Designing a nanobody against an ArnR1-like winged helix protein

The target is an ArnR1-like winged helix-turn-helix domain-containing protein from unclassified Euryarchaeota.

Target sequence: MPPRFQSYRQWAEEVAPQLHAALSGEREISPQLPRTEAWLALCLFFGDSPLPLRDVIQMADGIEHAVPNPEEIAWGFLRLRTRGWLVEQEDRYGLTREGRRVIESVVGEGTVLDRMERLEVWTLAHPPPSDE

Starting nanobody, numbered sequentially along the chain: QVQLQESGGGLVQAGGSLRLSCAASGNTSSIKAMGWYRQAPGKEREFVASINRYGFLFYADSVKGRFTISRDNAKNTVYLQMNSLKPEDTAVYYCAVGRGYGGSEAEYYDYWGQGTQVTVSS

A model of the two together, with the target as the first chain:
């Protein structure tokens, strides 16, 4: 666990305003962030159901042994919404049926690292429509 | 249709350790997440820790770094290793299992144990 990070709940509270602002604003040209998008998509995939931001952050830490910063979460979720894959249910986040179907077909079987690598490769090859 | 058997509670001095166990039996093929909640007198039941079907771990902030959850899939048993116990950890600890992702939301847990008392003396 990073020495400065003490609370997933506290971090979620710090992240939430930036995420809400990003998801409420006009769509911008996103940076190419295939690993960040894949990282958050895999969290939502492993969640099975919509989950609160603190649980997303905790799962992300479990996958990469790092806590995503506010910008990474905002851009990753915005990219997922641009694909039509993001379910937003009050303060909970999940995958649409279409998003879950595609991710399941891409990640296949294997370790978390194997699945992460496959999803990252796929995401690089298939940018969201608004990133042209 | 799922029966939960909890064990391992008891009285311990502050700074001590306890290990809770919860074995699930019955129609266990539908269980995707297993975890622990606790309820102190006069307080609402609160999330402690859980593990989902993919092996991801979730902890309440108040126990992170002191408690460790683990699961034996062959035995359908979840464990909670509680170290560095404090008087504020005193509560009835409930095992919970469910079909959802597990995490901190109680609505995703379908079956609940009867609870085991943990008492931490100062």
């Amino acid at each position: 666990m990073p020495p400065r990070f003490q609370s997933y709940r506290q971090w979620a509270e710090e992240v939430a305003p930036q995420l809400h602002a990003a998801l409420s604003g006009e769509r911008e040209i996103s940076p190419q962030l295939p690993r960040t998008e894949a990282w958050l998509a895999l969290c939502l995939f492993f969640g099975d159901s919509p989950l609160p931001l603190r649980d997303v952050i905790q799962m992300a830490d479990g996958i990469e042994h790092a806590v995503p910063n506010p910008e990474e979460i905002a851009w990753g979720f915005l990219r997922l919404r641009t694909r039509g894959w993001l379910v937003e249910q009050e303060d909970r986040y999940g995958l649409t049926r279409e998003g879950r179907r595609v991710i399941e077909s891409v990640v296949g079987e294997g370790t978390v690292l194997d699945r992460m690598e496959r999803l990252e490769v796929w995401t690089l090859a298939h940018p969201p429509p608004s990133d042209e | 249709q799922v029966q939960l058997q909890e064990s391992g509670g008891g009285l311990v001095q502050a700074g001590g350790s306890l290990r809770l166990s919860c074995a699930a039996s019955g129609n266990t093929s539908s269980i995707k997440a297993m975890g622990w909640y606790r309820q102190a007198p006069g307080k609402e039941r609160e999330f402690v820790a859980s593990i989902n079907r993919y092996g991801f771990l979730f902890y309440a902030d108040s126990v992170k770094g002191r408690f460790t959850i683990s699961r034996d899939n062959a035995k359908n048993t979840v464990y909670l290793q509680m170290n560095s116990l404090k008087p504020e950890d005193t509560a009835v600890y409930y095992c919970a299992v469910g079909r959802g992702y597990g995490g901190s939301e109680a609505e995703y847990y379908d079956y609940w144990g009867q609870g085991t008392q943990v008492t931490v003396s100062s």

All structures and effects on binding here are a model's predictions, not measurements.

Step 1. Q: Binder Y54 in CDR2 rests against target F46, while Y108 in CDR3 touches target S49 and hydrogen-bonds to R92 and the P50 backbone. Could you tell me whether Y54R with Y108I improves affinity? A: No, predicted affinity drops sharply. The model cannot place the variant reliably. A charged arginine may be a poor neighbor for the target's phenyl ring, though both mutations could contribute.

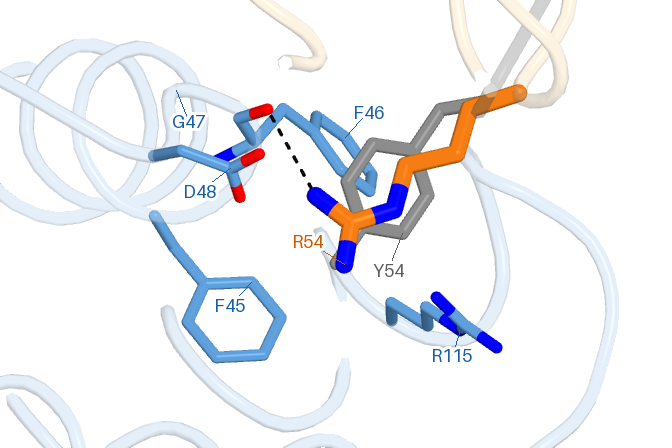
Y54R near target F46 and D48, with the old side chain gray, the new one orange and target residues blue. In every panel, a dashed line is a polar contact in that particular model; the text follows the consensus of the predictions, so the two can differ.

Step 2. Q: Binder Y54 lies on target F46; in CDR3, Y101 lies against target G47 and L51 and hydrogen-bonds to D55, which G103 grazes. Does the Y54L, Y101F, G103E variant lose affinity? A: Yes, much of the predicted affinity is lost. No dependable pose emerges, but a glutamate beside target D55 would plausibly be repelled.

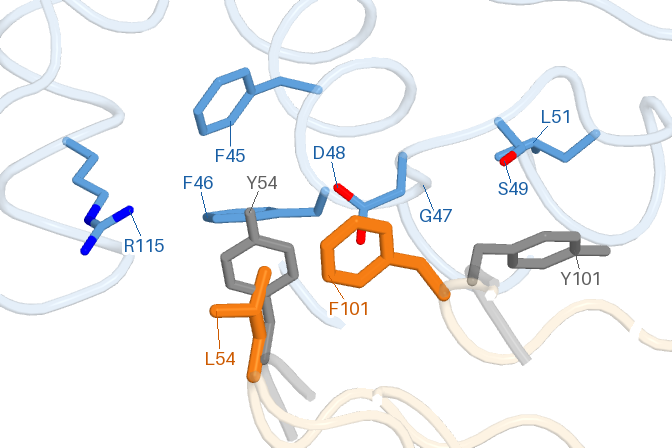
Y101F and Y54L, overlaid on the earlier pose, near target F46, G47 and L51.

Step 3. Q: Binder F58 in CDR2 covers target D55, Q58 and M59, Y101 meets target G47, L51 and D55, and E107 forms a salt bridge with target R92. If I introduce F58T, Y101N and E107Q, does binding go down? A: Yes, it drops steeply in the prediction. The binder's position becomes uncertain, perhaps because it gives up aromatic surface and a charge at once.

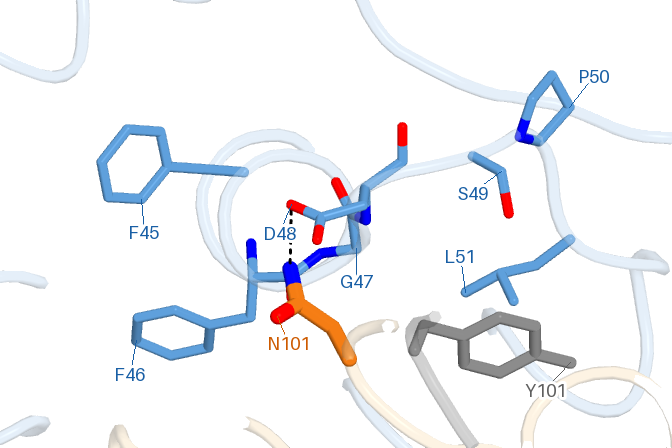
Y101N near target G47, S49 and L51.

Step 4. Q: Binder F56 in CDR2 nestles among target F46, M59 and I63, and Y101 offers its hydroxyl to target D55. Do F56N and Y101F leave the target bound more firmly than the current lead does? A: No, far less firmly, the model predicts. It finds no convincing arrangement. Small, polar asparagine seems ill suited to that greasy patch, although its effect is not isolated.

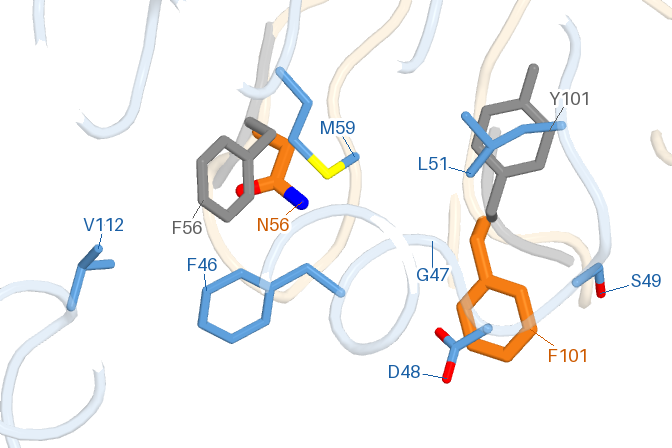
Y101F and F56N, overlaid on the earlier pose, near target F46, L51 and M59.

Step 5. Q: Binder Y54 contacts target F46, Y101 target G47, L51 and D55, and Y108 target S49, P50 and R92. Would the binder bind better or worse after Y54F, Y101D and Y108T? A: Worse, according to the prediction. The pose is unresolved, but aspartate at 101 may be unwelcome near the target's acidic D48 and D55.

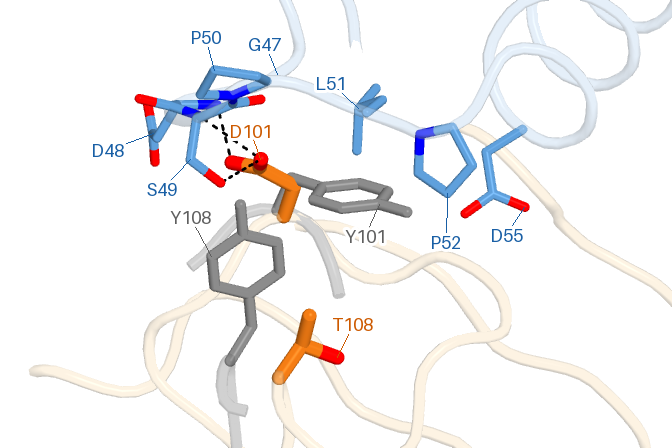
Y101D and Y108T near target S49, L51 and D55.

Step 6. Q: Binder F58 and Y101 both reach target D55, while E105 in CDR3 leans on target P52 and R92 and pairs with the latter's charge. Are F58R, Y101D and E105T together predicted to strengthen or weaken binding? A: They are predicted to weaken it. With no trustworthy pose, the cause is open: a lost ring, a lost salt bridge or the new acid at 101.

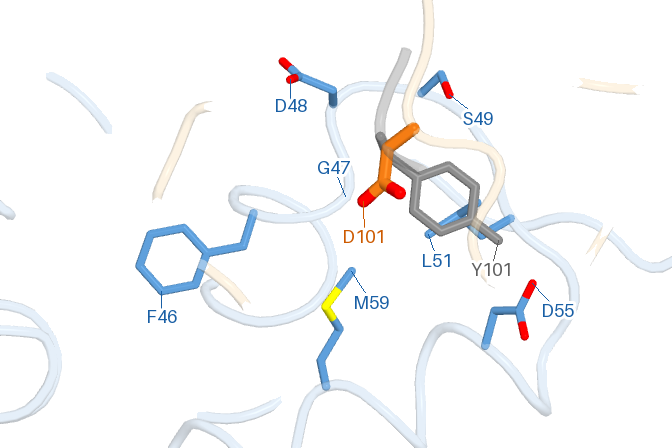
Y101D near target D48, L51 and D55.

Step 7. Q: Binder F58 sits over target D55, Q58 and M59, and E105 pairs with target R92. Do F58Y and E105Y improve affinity? A: No, computed affinity falls a long way. The variant fails to settle on the target. Tyrosine at 105 cannot form the salt bridge, and the added hydroxyl at 58 might crowd the target's helix.

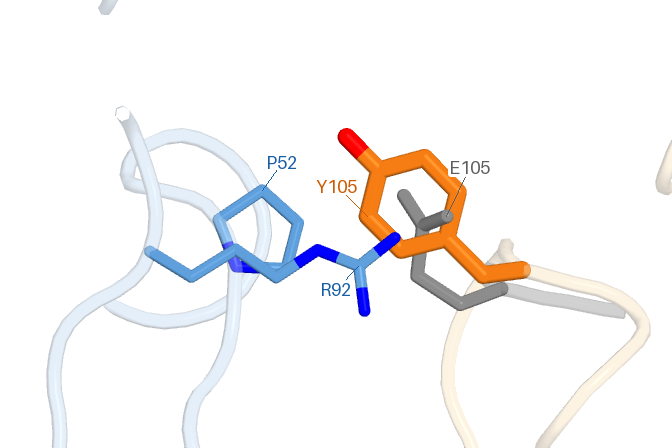
E105Y, overlaid on the earlier pose, near target P52 and R92.

Step 8. Q: Binder Y59 in CDR2 hydrogen-bonds through its backbone to target R54 and Q58, and Y101 contacts target G47, L51 and D55. Does the Y59N, Y101K variant lose affinity? A: No, it gains predicted affinity and becomes the current lead. N59 keeps the backbone bonds, K101 rests on target S49, and binder F58 trades target Q58 for L51. Lysine may suit this acidic neighborhood, though it forms no salt bridge and N59 could share the credit. Tyrosine at 101 appears dispensable after all.

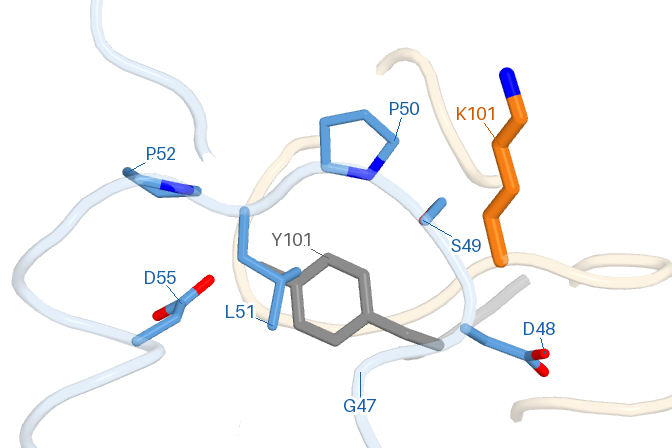
Y101K near target D48, S49 and L51.

Step 9. Q: In CDR3, binder G102 skims target L51, and G103 skims L51 and D55. If I introduce G102R and G103S, does binding go down? A: Yes, it is predicted to drop heavily. No clear binding position remains. The loop may need the flexibility or small size of glycine here.

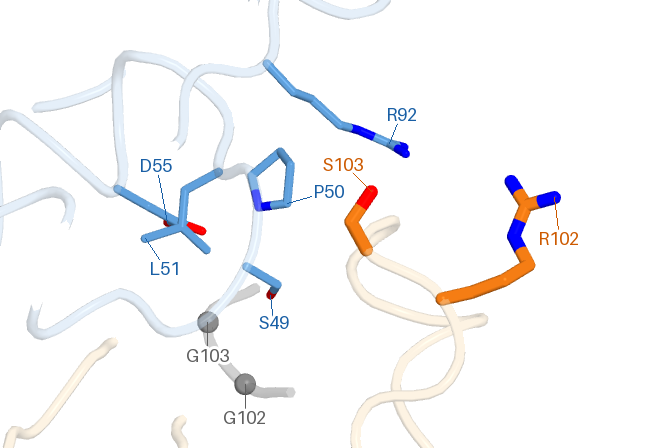
G102R and G103S, overlaid on the earlier pose, near target L51 and D55.

Step 10. Q: Binder L57 in CDR2 brushes target Q58, while E105 lies against target P52 and R92 and pairs with the arginine. Do L57K and E105D leave the target bound more firmly than the current lead does? A: No, less firmly in the model. K57 still only brushes Q58. D105 keeps the salt bridge but loses the packing, probably because it is shorter. Binder Y108 now leans on target R92, while framework D61 and K64 lose hydrogen bonds to the target's R9 backbone and Y8, respectively.

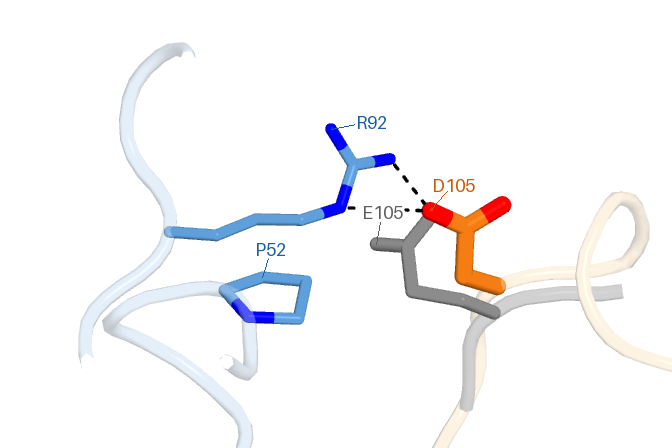
E105D near target P52 and R92.

Step 11. Q: Binder G100 in CDR3 grazes target D48, and Y108 hydrogen-bonds to the target's P50 backbone. Would the binder bind better or worse after G100F and Y108D? A: Better, the model predicts, and both are carried forward. F100 makes only glancing contact with target S49, while D108 forms a salt bridge with target R92 and binder E105 loses its own. Binder K32 in CDR1 now presses against target D48 and pairs with its charge, which may account for the gain.

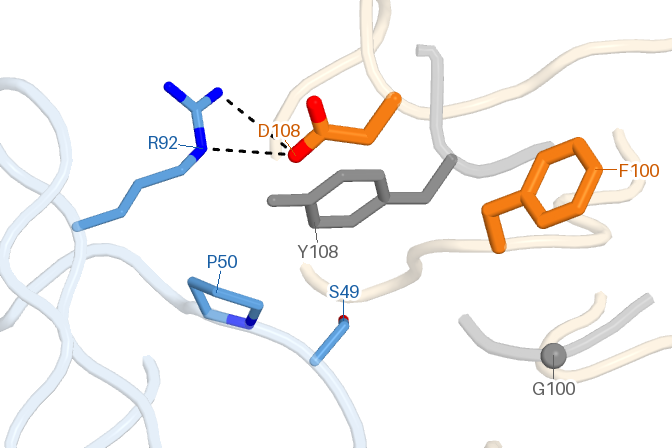
Y108D and G100F near target S49, P50 and R92.

Step 12. Q: Binder F100 skims target S49, and S104 in CDR3 hydrogen-bonds to target D55 through both backbone and side chain. Are F100E and S104G predicted to strengthen or weaken binding? A: They are predicted to weaken it greatly. The model finds no reliable fit. Glycine lacks the hydroxyl that holds D55, and glutamate may be repelled by target D48.

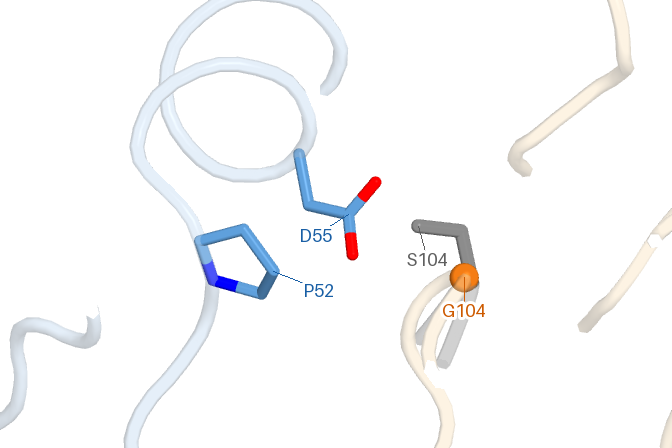
S104G, overlaid on the earlier pose, near target P52 and D55.

Step 13. Q: Binder L57 brushes target Q58, N59 hydrogen-bonds to target R54 and Q58, and D108 pairs with target R92. Do L57A, N59T and D108A improve affinity? A: Yes, predicted affinity improves, making this the current lead. A57 and T59 keep their predecessors' contacts, and A108 makes no lasting ones. Binder E105 regains its salt bridge to target R92 but stops packing against it, and E107 loses its bridge. One well-placed acid may be enough there, but the contacts do not clearly explain the gain.

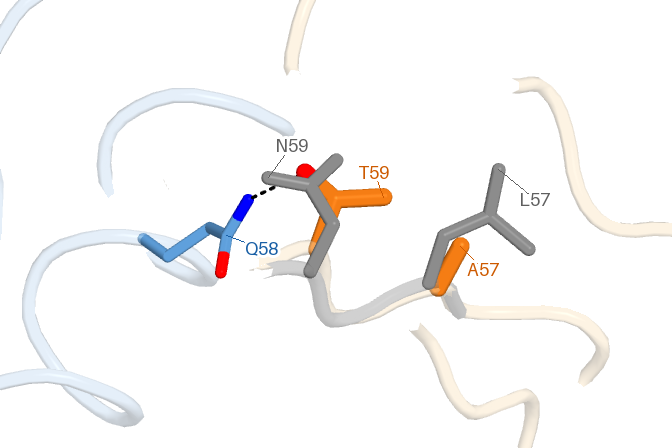
N59T and L57A near target Q58.

Step 14. Q: Binder R53 in CDR2 lies against target D48 in a salt bridge, and S104 hydrogen-bonds to target D55. Does the R53H, S104H variant lose affinity? A: Yes, the predicted loss is large. H53 offers D48 only a hydrogen bond. H104 lies against target P52 and D55 and still bonds to D55, but no longer through its backbone. Binder F56 and E105 gain contact with target I63 and R92, while Y54 and E105 lose it with D48 and P52. The added packing probably cannot repay the lost salt bridge and backbone bond.

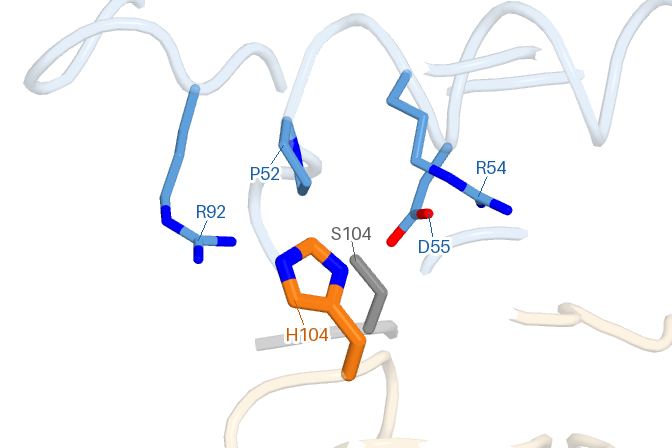
S104H near target P52 and D55.

Step 15. Q: Binder F56 rests on target F46 and M59, F100 skims target S49, and the G102 backbone hydrogen-bonds to S49. If I introduce F56A, F100L and G102Q, does binding go down? A: Yes, it drops markedly in the prediction. The pose is uncertain. Alanine likely leaves the hydrophobic patch uncovered, and glutamine may distort the loop.

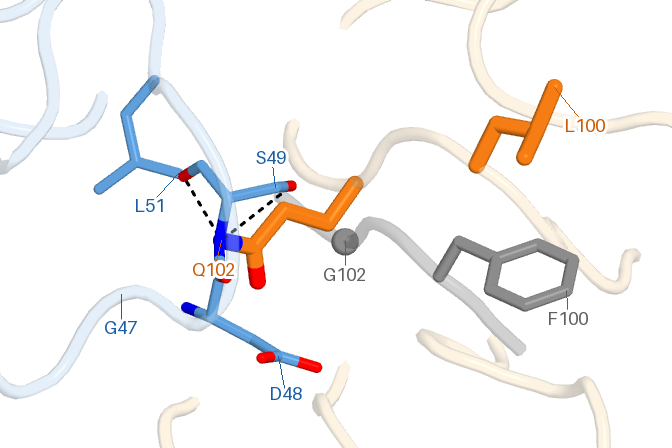
G102Q and F100L near target D48, S49 and L51.

The best design overall comes from step 13 and carries L57A, Y59T, G100F, Y101K and Y108A. It is predicted to bind far better than the starting nanobody, with a confidently modelled interface.

Final sequence: QVQLQESGGGLVQAGGSLRLSCAASGNTSSIKAMGWYRQAPGKEREFVASINRYGFAFTADSVKGRFTISRDNAKNTVYLQMNSLKPEDTAVYYCAVGRFKGGSEAEAYDYWGQGTQVTVSS

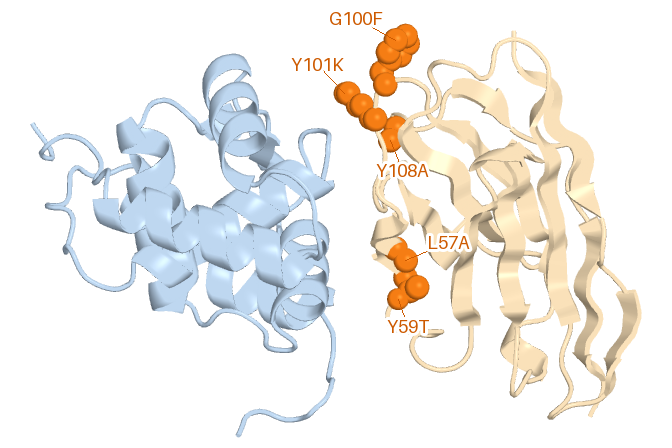
The final complex, with the target pale blue, the binder pale orange and side chains that differ from the start as orange spheres.

What does this target want from a binder? The predictions favor aromatic side chains at binder 54, 56 and 58, covering target F46, L51 and M59. They favor positive charges, binder K32 and R53, against target D48, with lysine nearby at 101. Binder S104 supplies a small hydrogen-bonding partner for target D55, and E105 an acid long enough to lie on target P52 while pairing with R92. Binder 59 holds target R54 and Q58 largely through its backbone, and 57 and 108 can be small. Framework D61, never mutated, bonds to target S7, Y8, R9 and R54, while K64 rests on Y8.

The predictions disfavor replacing binder F56 or F58, enlarging G102 or G103, swapping R53, S104 or E105, and adding acids near target D48 and D55. Every step combines mutations, so these preferences for individual positions remain inferences.